# Reading a Helix-Bound Interface, One Mutation at a Time

E15 sits on a helix of the target, carries a negative charge, and is the residue this binder touches most. In the starting design, heavy-chain Y32 and M52 pack against it, the backbone of heavy-chain A33 hydrogen-bonds to it, and heavy-chain T100 reaches it through both backbone and side chain. Around it lie more acids (E9, E16, E23, E37) and greasy residues (L6, A11, I12, L33, F36, L40).

The target is a bacterial plasmid stabilization protein, perhaps one domain of it. The binder is an antibody Fv, a heavy-chain and a light-chain variable domain. Structures and outcomes alike are computed: a structure prediction model's rating of the interface stands in for any laboratory test. Residues are numbered sequentially along each chain.

Target: MPQIELHPEAAIEVEETVSWYEEKVKGLGLEFLNEFENVLQKITHSPNFWLKYKFGTYRFFLHRFPYAVIYRKGKKKVQVIAVMHLHRKPFYWKRR

Starting design: VH: EVQLQQSGPELVKPGASVKMSCKASGYLFEYYATHWVKQKPGQGLEWIGYIMARWGVIKYNEKFKGKATLTSDKSSSTAYMELSSLTSEDSAVYYCARGTPSEYWGQGTLVTVSA VL: DIVMTQSPATLSVTPGDRVSLSCRASQSIENKLHWYRQKSHESPRLLIKYATELASGIPSRFSGSGSGSDFTLSINSVEPEDVGVYYCQNTYRGTVTFGSGTKLEIK

Computed backbone of the complex, before any changes:
């Protein structure tokens, strides 16, 4: 049973994104959160070999939002290291 | 409406511990960081740390590791801070605040450490 | 640790003056710099977020500029209610540091 762990900087990225969408449209941040939580469920329960990315990580794209979840996956733990807007500098999270 | 309601003032003895609360309402409590900030009388703001309840993420200012302990109760939307081994240097107003940056603040909890 | 240096420590002005408050970071913090005002016996109030963005409900006489390590809060026409202590705050990479504050007084 892998547990989800968020890197502190990834957790703040979630908060920043929620706040940004809520300022645009009330309730849109909740929609982002619902999709993000669904991604977390998928990455803990699914064998997703095509999601392999760089530097020992995996990448899962959100559907409705221009974001990806960058994570490391082990037997006991899934560590989310970034919740990355797709237009950010690639690999800014590398040293997390 | 967003509100952060803090527990009342505390008068405590040196060497004791105190636990204060920050009750949140009007927002998705567990998805926002709750920050804690110290302000000694007539002095500036000093960041203690934050807790983000949904993920169990806790970050401390190194200065306060061992002094402050941050916890939360998701079911009551309440964040807590416990200060241990109190000295006169711990006499201050302690604020909780929602978010990074902090757009909403509690009213502060005055802690007075007196022999 | 990222040190935030504010200057001047105290600024005495006349209503209507244009003023600038300085905040310098000991390293680049990108735009992760925020400004607060604290009136006597009140909680701090967010004025500017991310160096330049006006917070909700804040009058347009307030503005922020700068990026990297040098930041400025400007008030283009000081009003009596602007008396208080102004703090800058760094939030770069999840670390939080406040400056020592600039006290704004009316003469």
């Amino acid at each position: 049973m892998p547990q989800i762990e968020l890197h502190p900087e990834a957790a703040i990225e979630v908060e920043e994104t929620v706040s940004w969408y809520e300022e645009k449209v009330k309730g849109l941040g909740l929609e982002f959160l619902n999709e993000f939580e669904n991604v977390l469920q998928k990455i803990t329960h699914s064998p997703n070999f095509w999601l392999k990315y760089k530097f020992g990580t995996y990448r899962f794209f959100l559907h409705r939002f221009p974001y990806a979840v960058i994570y490391r996956k082990g037997k006991k733990k899934v560590q989310v290291i970034a919740v990355m807007h797709l237009h950010r500098k690639p690999f800014y999270w590398k040293r997390r | 409406e967003v509100q952060l309601q803090q527990s009342g003032p505390e008068l405590v003895k040196p060497g004791a511990s105190v636990k204060m609360s920050c009750k949140a309402s009007g927002y998705l409590f567990e998805y926002y960081a709750t920050h804690w900030v110290k302000q000694k009388p007539g002095q500036g703001l000093e960041w203690i740390g934050y807790i983000m309840a949904r993920w169990g993420v806790i970050k401390y200012n190194e200065k306060f590791k061992g002094k402050a302990t941050l916890t939360s109760d998701k079911s009551s939307s309440t964040a807590y801070m416990e200060l241990s081994s109190l000295t006169s240097e711990d006499s201050a107003v302690y604020y909780c605040a929602r978010g990074t940056p902090s757009e909403y603040w509690g009213q502060g909890t005055l802690v007075t450490v007196s022999a | 640790d990222i040190v935030m240096t504010q200057s001047p420590a105290t600024l005495s002005v006349t209503p209507g003056d244009r003023v600038s408050l300085s905040c310098r970071a000991s390293q680049s913090i990108e735009n992760k710099l925020h400004w607060y005002r604290q009136k006597s016996h009140e909680s701090p109030r967010l004025l500017i977020k991310y160096a330049t963005e006006l917070a909700s409900g804040i009058p347009s006489r307030f503005s922020g500029s700068g990026s990297g390590s040098d930041f400025t809060l400007s008030i283009n026409s000081v009003e009596p209610e602007d008396v208080g202590v102004y703090y800058c705050q760094n939030t770069y990479r999840g670390t939080v540091t406040f400056g020592s504050g600039t006290k704004l007084e009316i003469k």

Each mutant is compared with the current lead, the best design so far, which at first is the starting design.

## Two loops beside E15 and E9

What happens when heavy-chain G99, in CDR-H3, gains a polar side chain through G99N? The mutant is much less likely to bind, by the model, so the current lead stays. G99 makes only light contact with the target's E15. With N99 the model settles on no trustworthy placement, so there are no new contacts to read, and the old ones don't explain so large a drop.

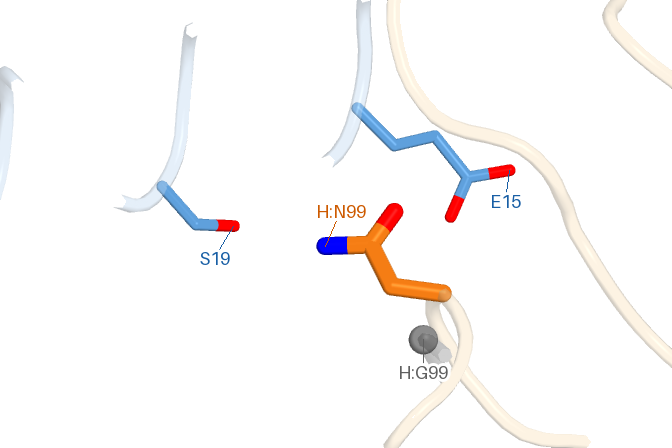
Heavy-chain G99N, with the old side chain in gray, the new one in orange, and target residues E15 and S19 in blue. Here and below, any dashes link polar atoms that lie close in one sampled model; a bond that most other predictions lack is treated as absent in the text.

What if light-chain R93, in CDR-L3, becomes asparagine, R93N? Predicted binding is reduced, and the current lead is kept. R93 packs on the target's E9 and forms a salt bridge with it; N93 only grazes E9. Asparagine has no charge to pair with an acid, which probably accounts for the loss. Heavy-chain Y50 gains a hydrogen bond to the backbone of P8, but heavy-chain Y31 loses its bond to E37.

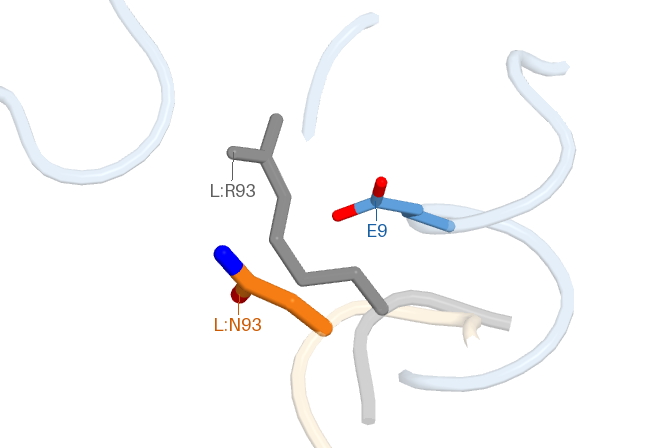
Light-chain R93N beside target residue E9.

## The CDR-H2 tip, near L6, F36 and E37

How does a mutant fare with two heavy-chain mutations, W55Y in CDR-H2 and G99Q in CDR-H3? Its predicted binding is unchanged, and the current lead remains. W55 packs on the target's L6, F36, E37 and L40. Y55 keeps L6 and F36 and hydrogen-bonds to E37, while Q99 packs on E15. Elsewhere, the T100 backbone bond to E15 and the light-chain K32 salt bridge with E16 disappear. Another aromatic ring may be enough at 55, though the pairing leaves each mutation's share unknown.

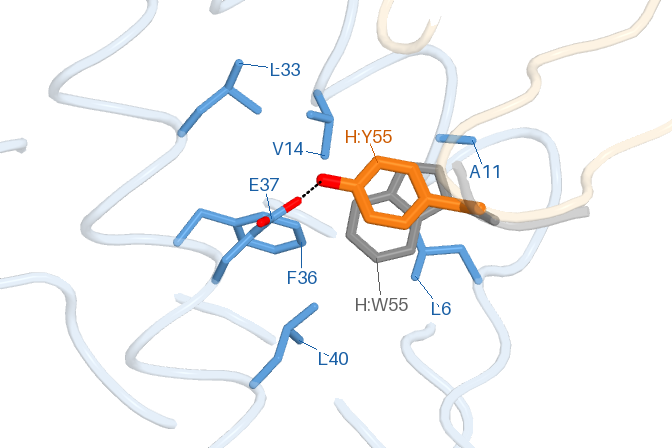
Heavy-chain W55Y with target residues L6, A11, V14, L33, F36, E37 and L40.

And if the neighboring heavy-chain R54 turns greasy, as R54I? This mutation is predicted to weaken binding, so it isn't carried forward. R54 forms a salt bridge with the target's E37, whereas I54 has only slight contact there. Isoleucine is uncharged and can't replace that pairing, the likely reason for the decline.

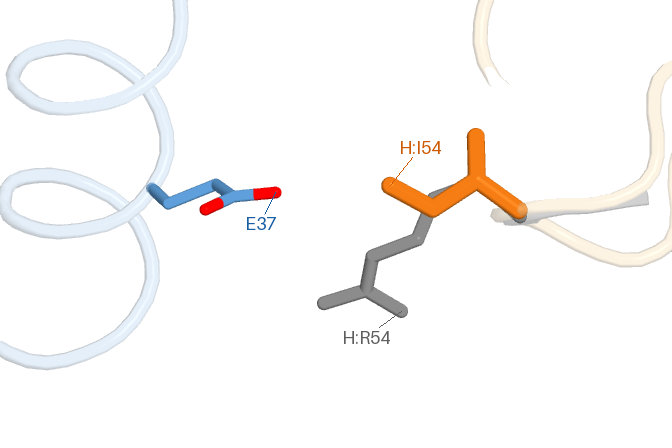
Heavy-chain R54I beside target residue E37.

## The middle of the helix and its edges

Can positive charge move from one chain to the other, with heavy-chain Y50R in CDR-H2 and light-chain K49H in the framework? The model expects a large loss of affinity, and the current lead holds. Y50 packs on the target's I12; R50 instead forms a salt bridge with E15. K49 has a salt bridge with E23, which H49 replaces with packing and a hydrogen bond. The whole pose shifts, and light-chain K32 loses its salt bridge with E16. With both mutations present, the fall can't be assigned to either one.

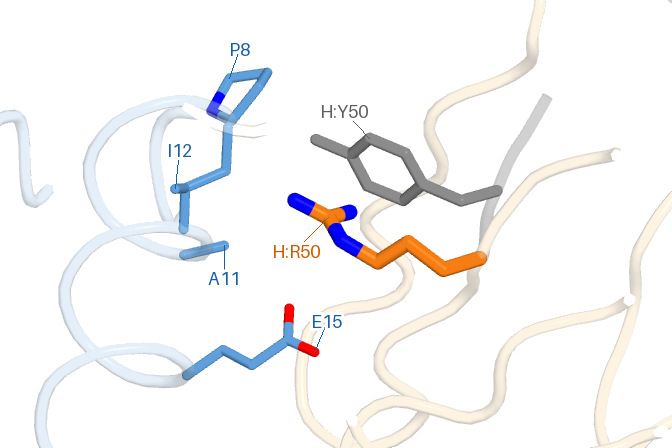
Heavy-chain Y50R with target residues P8, A11, I12 and E15.

What does heavy-chain Y31, in CDR-H1, contribute beyond its bulk? The Y31L mutant is about as likely to bind as before, by the model, and doesn't replace the current lead. Y31 packs on the target's L33 and hydrogen-bonds to E37; L31 keeps the first contact and loses the second. Leucine is greasy enough to suit L33, which may offset the missing bond.

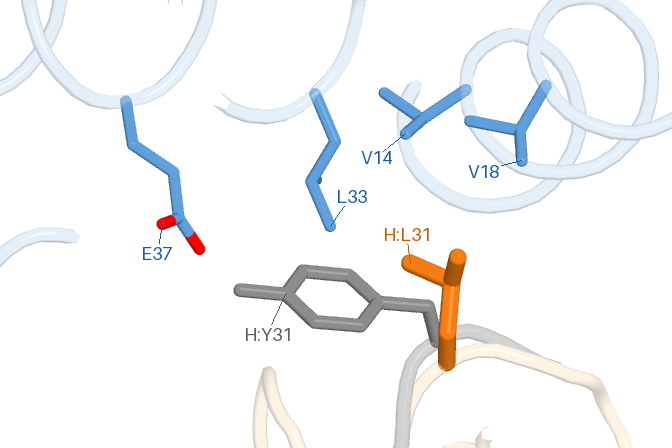
Heavy-chain Y31L with target residues V14, V18, L33 and E37.

Would a larger side chain help at heavy-chain M52, in CDR-H2? M52W is predicted to diminish binding greatly, and the current lead is retained. M52 packs on the target's A11 and E15, and W52 touches both and V14 too. Heavy-chain V57, however, loses its packing on P8. Tryptophan's extra bulk may disturb its neighbors, but the contacts alone don't account for a fall this steep.

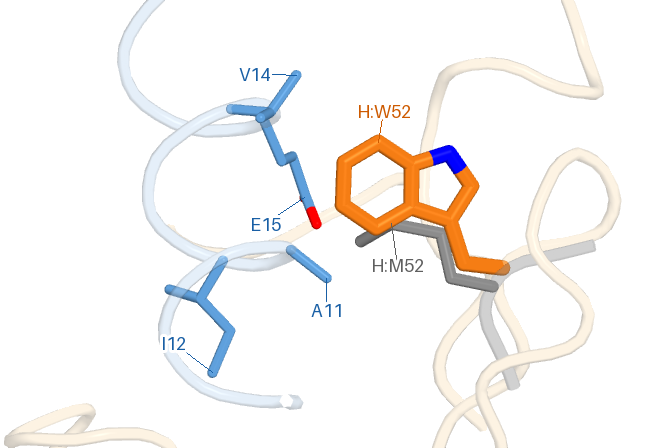
Heavy-chain M52W with target residues A11, I12, V14 and E15.

## Where CDR-H1 and CDR-H3 meet V18 and S19

What follows from two heavy-chain mutations made together, Y32F in CDR-H1 and P101Y in CDR-H3? Predicted binding is improved, and this mutant becomes the current lead. Y32 packs on the target's E15; F32 does so too and adds V18. P101 has no steady contact, while Y101 lightly touches S19 and E23. Phenylalanine lacks tyrosine's hydroxyl, which may suit greasy V18. The gain comes despite the loss of Y50's packing on I12 and light-chain K32's salt bridge with E16, and it belongs to the pair, since neither mutation is seen alone.

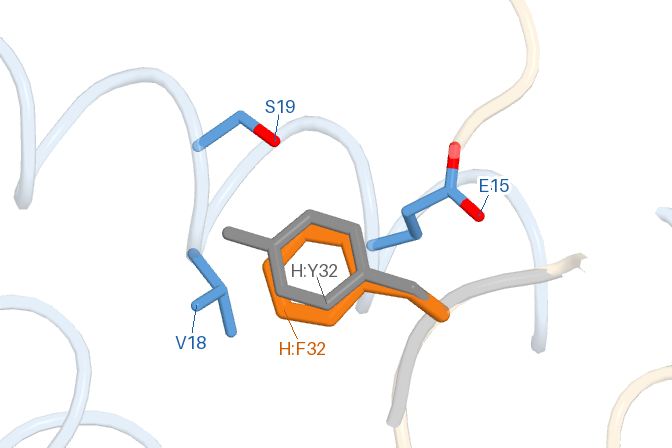
Heavy-chain Y32F with target residues E15, V18 and S19.

## Back along CDR-H2, and out to L30

In this new background, can heavy-chain W55 shrink to a single ring, W55F? The model sees no real change in binding, so F55 isn't carried forward. W55 now packs on the target's L6, A11, F36 and L40. F55 gives up A11, picks up I4 and keeps the rest. Both side chains are aromatic and greasy, a plausible reason for the tie.

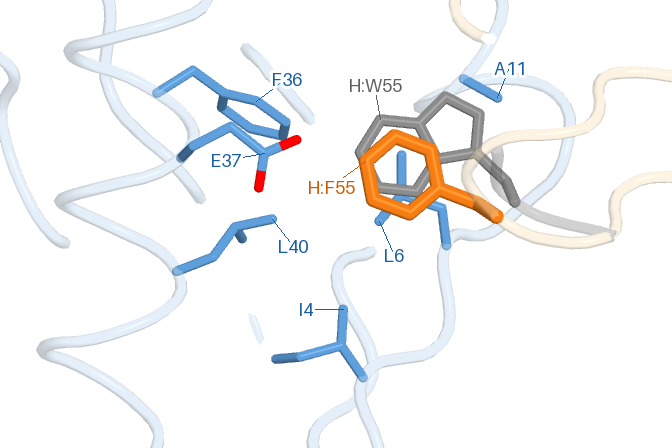
Heavy-chain W55F with target residues I4, L6, A11, F36, E37 and L40.

What of a gentle swap joined to a charged one, heavy-chain L28I in CDR-H1 with G99D in CDR-H3? Affinity is expected to stay level, and the current lead stands. L28 lightly touches the target's L30 and L33; I28 keeps only L30. D99 packs on E15 despite bringing a like charge close to it, and M52 gains packing on E15. Isoleucine is as greasy as leucine, so that half may cost little, but the two effects can't be separated.

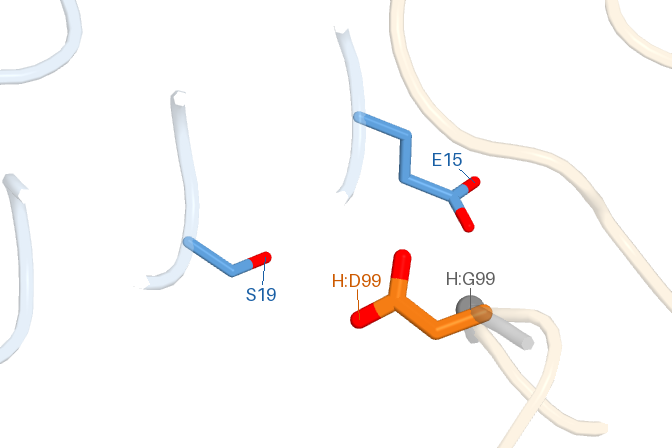
Heavy-chain G99D with target residues E15 and S19.

Does anything change if W55F returns with a light-chain partner, K49R? Predicted binding is again unchanged, and neither mutation is kept. F55 makes the same contacts as before, and R49 keeps the salt bridge with the target's E23. Lysine and arginine are both positively charged, which probably explains why the swap is tolerated.

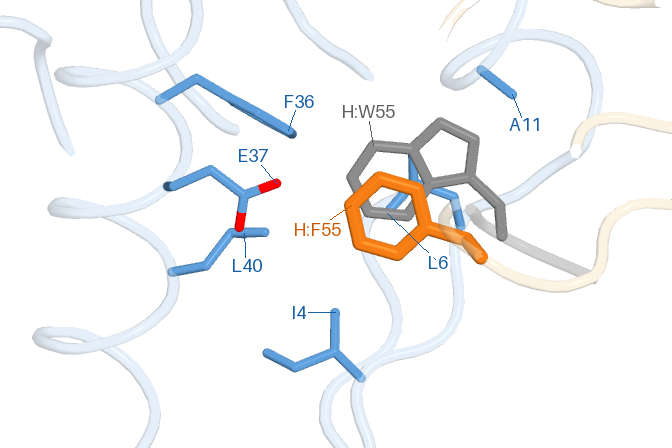
Heavy-chain W55F, from the mutant that also carries light-chain K49R, with target residues I4, L6, A11, F36, E37 and L40.

How does CDR-H2 take two enlargements, heavy-chain Y50W and V57I? This mutant is far less likely to bind, by the model, and is set aside. In the current lead, Y50 lightly touches the target's P8 and I12, and V57 packs on P8. The mutant's predicted placement is too uncertain to interpret. Added bulk near P8 may be hard to fit, but which mutation matters remains open.

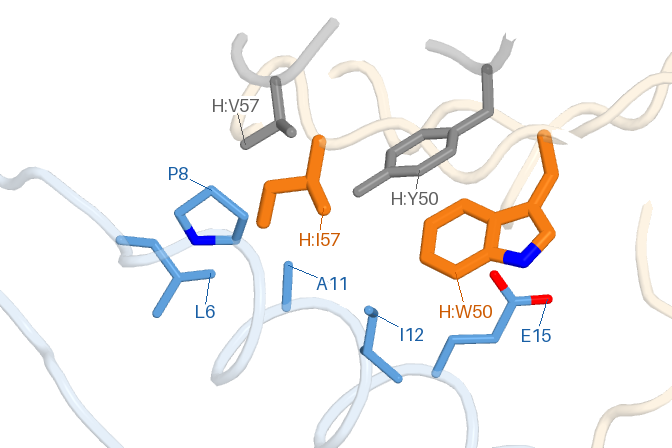
Heavy-chain V57I and Y50W with target residues L6, P8, A11, I12 and E15.

What if heavy-chain L28 loses its side chain altogether, L28G? The mutation is predicted to weaken binding severely, leaving the current lead in place. L28 has only light contacts with the target's L30 and L33, and for G28 the model offers no reliable pose. Glycine can't supply a greasy side chain, a likely part of the problem, though such light contacts don't explain its full size.

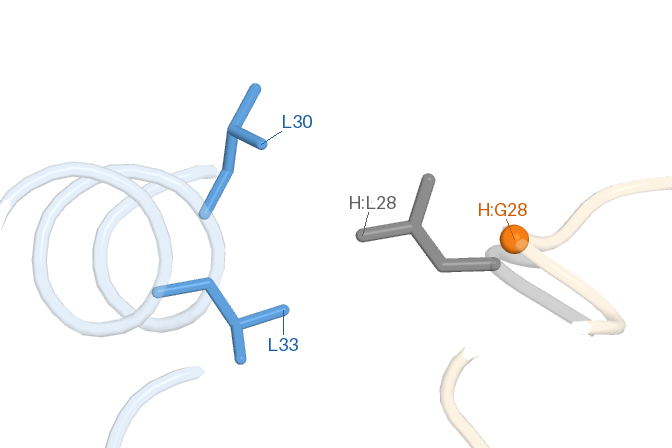
Heavy-chain L28G, laid onto the earlier design's pose, with target residues L30 and L33.

Is greasiness without a ring enough at heavy-chain W55? For W55V, the model forecasts a large drop in binding, and the current lead is unchanged. Of the target residues W55 packs on (L6, A11, F36 and L40), V55 keeps only L6. Valine is greasy but much smaller, and probably can't cover the same surface.

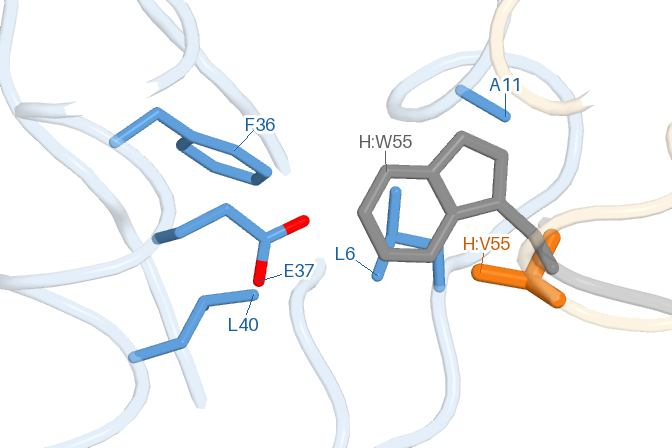
Heavy-chain W55V with target residues L6, A11, F36, E37 and L40.

## Rings at both ends of the helix

Can other rings serve in heavy-chain CDR-H1 and CDR-H3, with Y31H and Y101W? Together they are predicted to diminish binding, so neither is adopted. H31 keeps packing on the target's L33 and the hydrogen bond to E37, but no longer packs on E37. W101 packs on S19, where Y101 only brushed S19 and E23. Y50 and M52 even gain contacts, on I12 and E15. The contacts give no clear reason, and the two mutations can't be told apart.

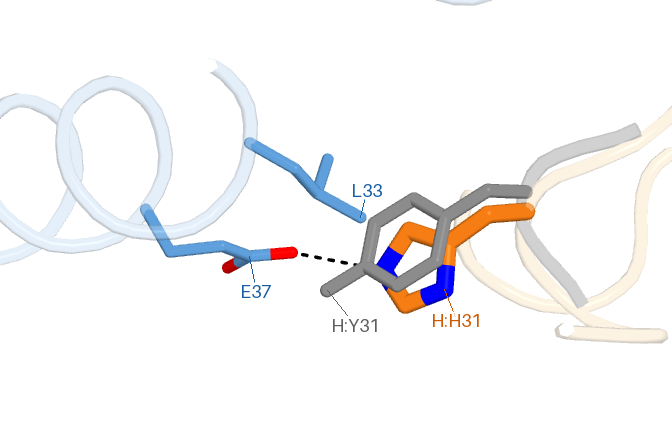
Heavy-chain Y31H with target residues L33 and E37.

What happens when both tyrosines numbered 50 change, heavy-chain Y50F and light-chain Y50H? Affinity is expected to fall sharply, and the current lead survives. Heavy-chain F50 packs more firmly on the target's P8 and I12. Light-chain H50, in CDR-L2, loses the hydrogen bond Y50 makes to E16, and light-chain R93 no longer packs on E9. Those losses on the light-chain side may outweigh the gain, but the mutant doesn't isolate either cause.

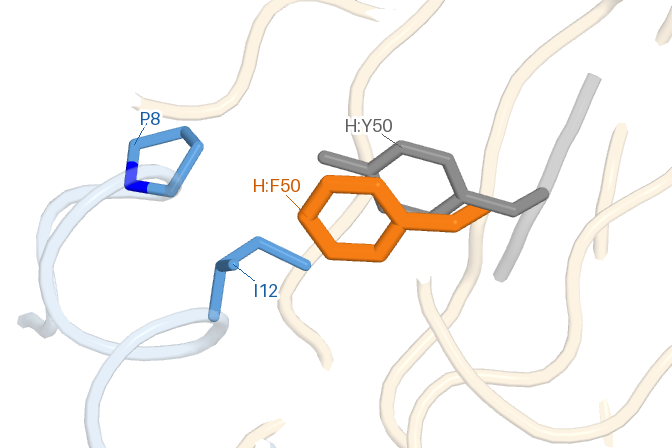
Heavy-chain Y50F with target residues P8 and I12.

## The center, at A11, I12 and E15

What if the small heavy-chain A33, in CDR-H1, becomes a large ring, A33F? The mutant is more likely to bind, by the model, and it takes over as the current lead. A33 contributes a backbone hydrogen bond to the target's E15. F33 keeps that bond and packs on A11, I12 and E15. A greasy ring suits A11 and I12, which probably underlies the gain, and here a single mutation earns it. Nearby, T100 now packs on I12.

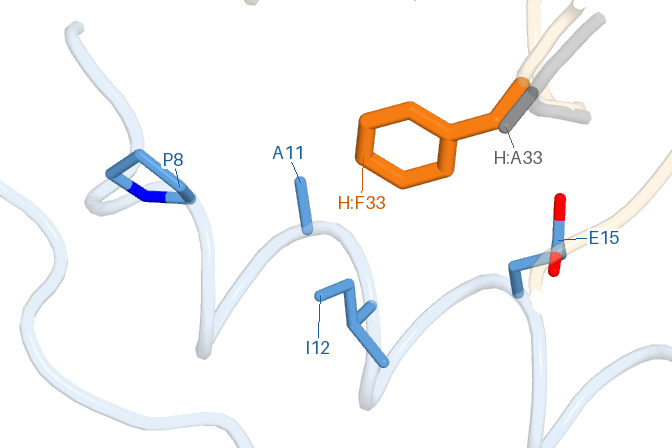
Heavy-chain A33F with target residues P8, A11, I12 and E15.

And if a ring leaves CDR-H1 while one enters CDR-H3, through heavy-chain F32G and G99F? Predicted binding is reduced, so the current lead is kept. F32 packs on the target's E15 and V18, but G32 barely meets E15, and F99 finds no steady contact. Heavy-chain R98 gains a salt bridge with E15, while T100 loses its backbone bond there. Glycine has no ring to cover V18, a plausible cause, though F99 may share it.

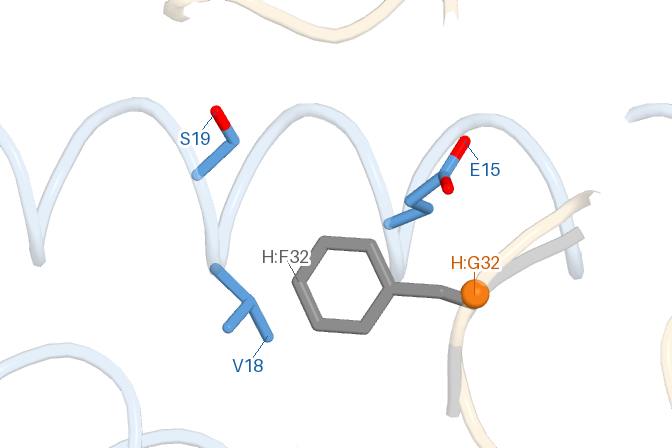
Heavy-chain F32G with target residues E15, V18 and S19.

The overall best design therefore carries three heavy-chain mutations, Y32F, A33F and P101Y, and is predicted to bind far better than the start.

Final design: VH: EVQLQQSGPELVKPGASVKMSCKASGYLFEYFFTHWVKQKPGQGLEWIGYIMARWGVIKYNEKFKGKATLTSDKSSSTAYMELSSLTSEDSAVYYCARGTYSEYWGQGTLVTVSA VL: DIVMTQSPATLSVTPGDRVSLSCRASQSIENKLHWYRQKSHESPRLLIKYATELASGIPSRFSGSGSGSDFTLSINSVEPEDVGVYYCQNTYRGTVTFGSGTKLEIK

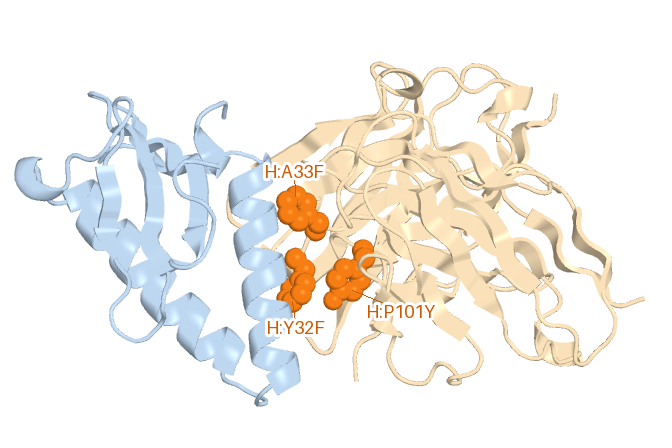
The whole final complex, with the target in pale blue, the binder in pale orange, and side chains that differ from the start as orange spheres.

## What this target wants from a binder

The predictions favor a greasy center framed by well-placed charges. At the center, heavy-chain 33 does best with phenylalanine, which covers A11 and I12 while its backbone holds E15. Phenylalanine at 32 looks favorable beside V18, though it was only tested alongside other mutations.

Heavy-chain 55 wants a large aromatic side chain over L6 and F36: tryptophan and phenylalanine score alike, tyrosine seems acceptable in a pair, and valine is too small. Position 28 needs a greasy side chain; leucine serves, isoleucine appears tolerable, and glycine is to be avoided. Methionine is preferred to tryptophan at 52.

For the acids, the predictions favor arginine at heavy-chain 54 for E37 and at light-chain 93 for E9, and a positive charge at light-chain 49 for E23. Neutral replacements at the first two cost predicted binding.

Some positions call for caution. Every change at heavy-chain Y50 accompanies a large predicted loss, but always with a second mutation, so keeping tyrosine is prudent rather than proven. Heavy-chain 31 accepts leucine, while histidine's effect is unresolved. Heavy-chain 99 follows no simple rule: asparagine alone does badly, yet glutamine and aspartate pass in pairs. Glycine remains the safe choice there.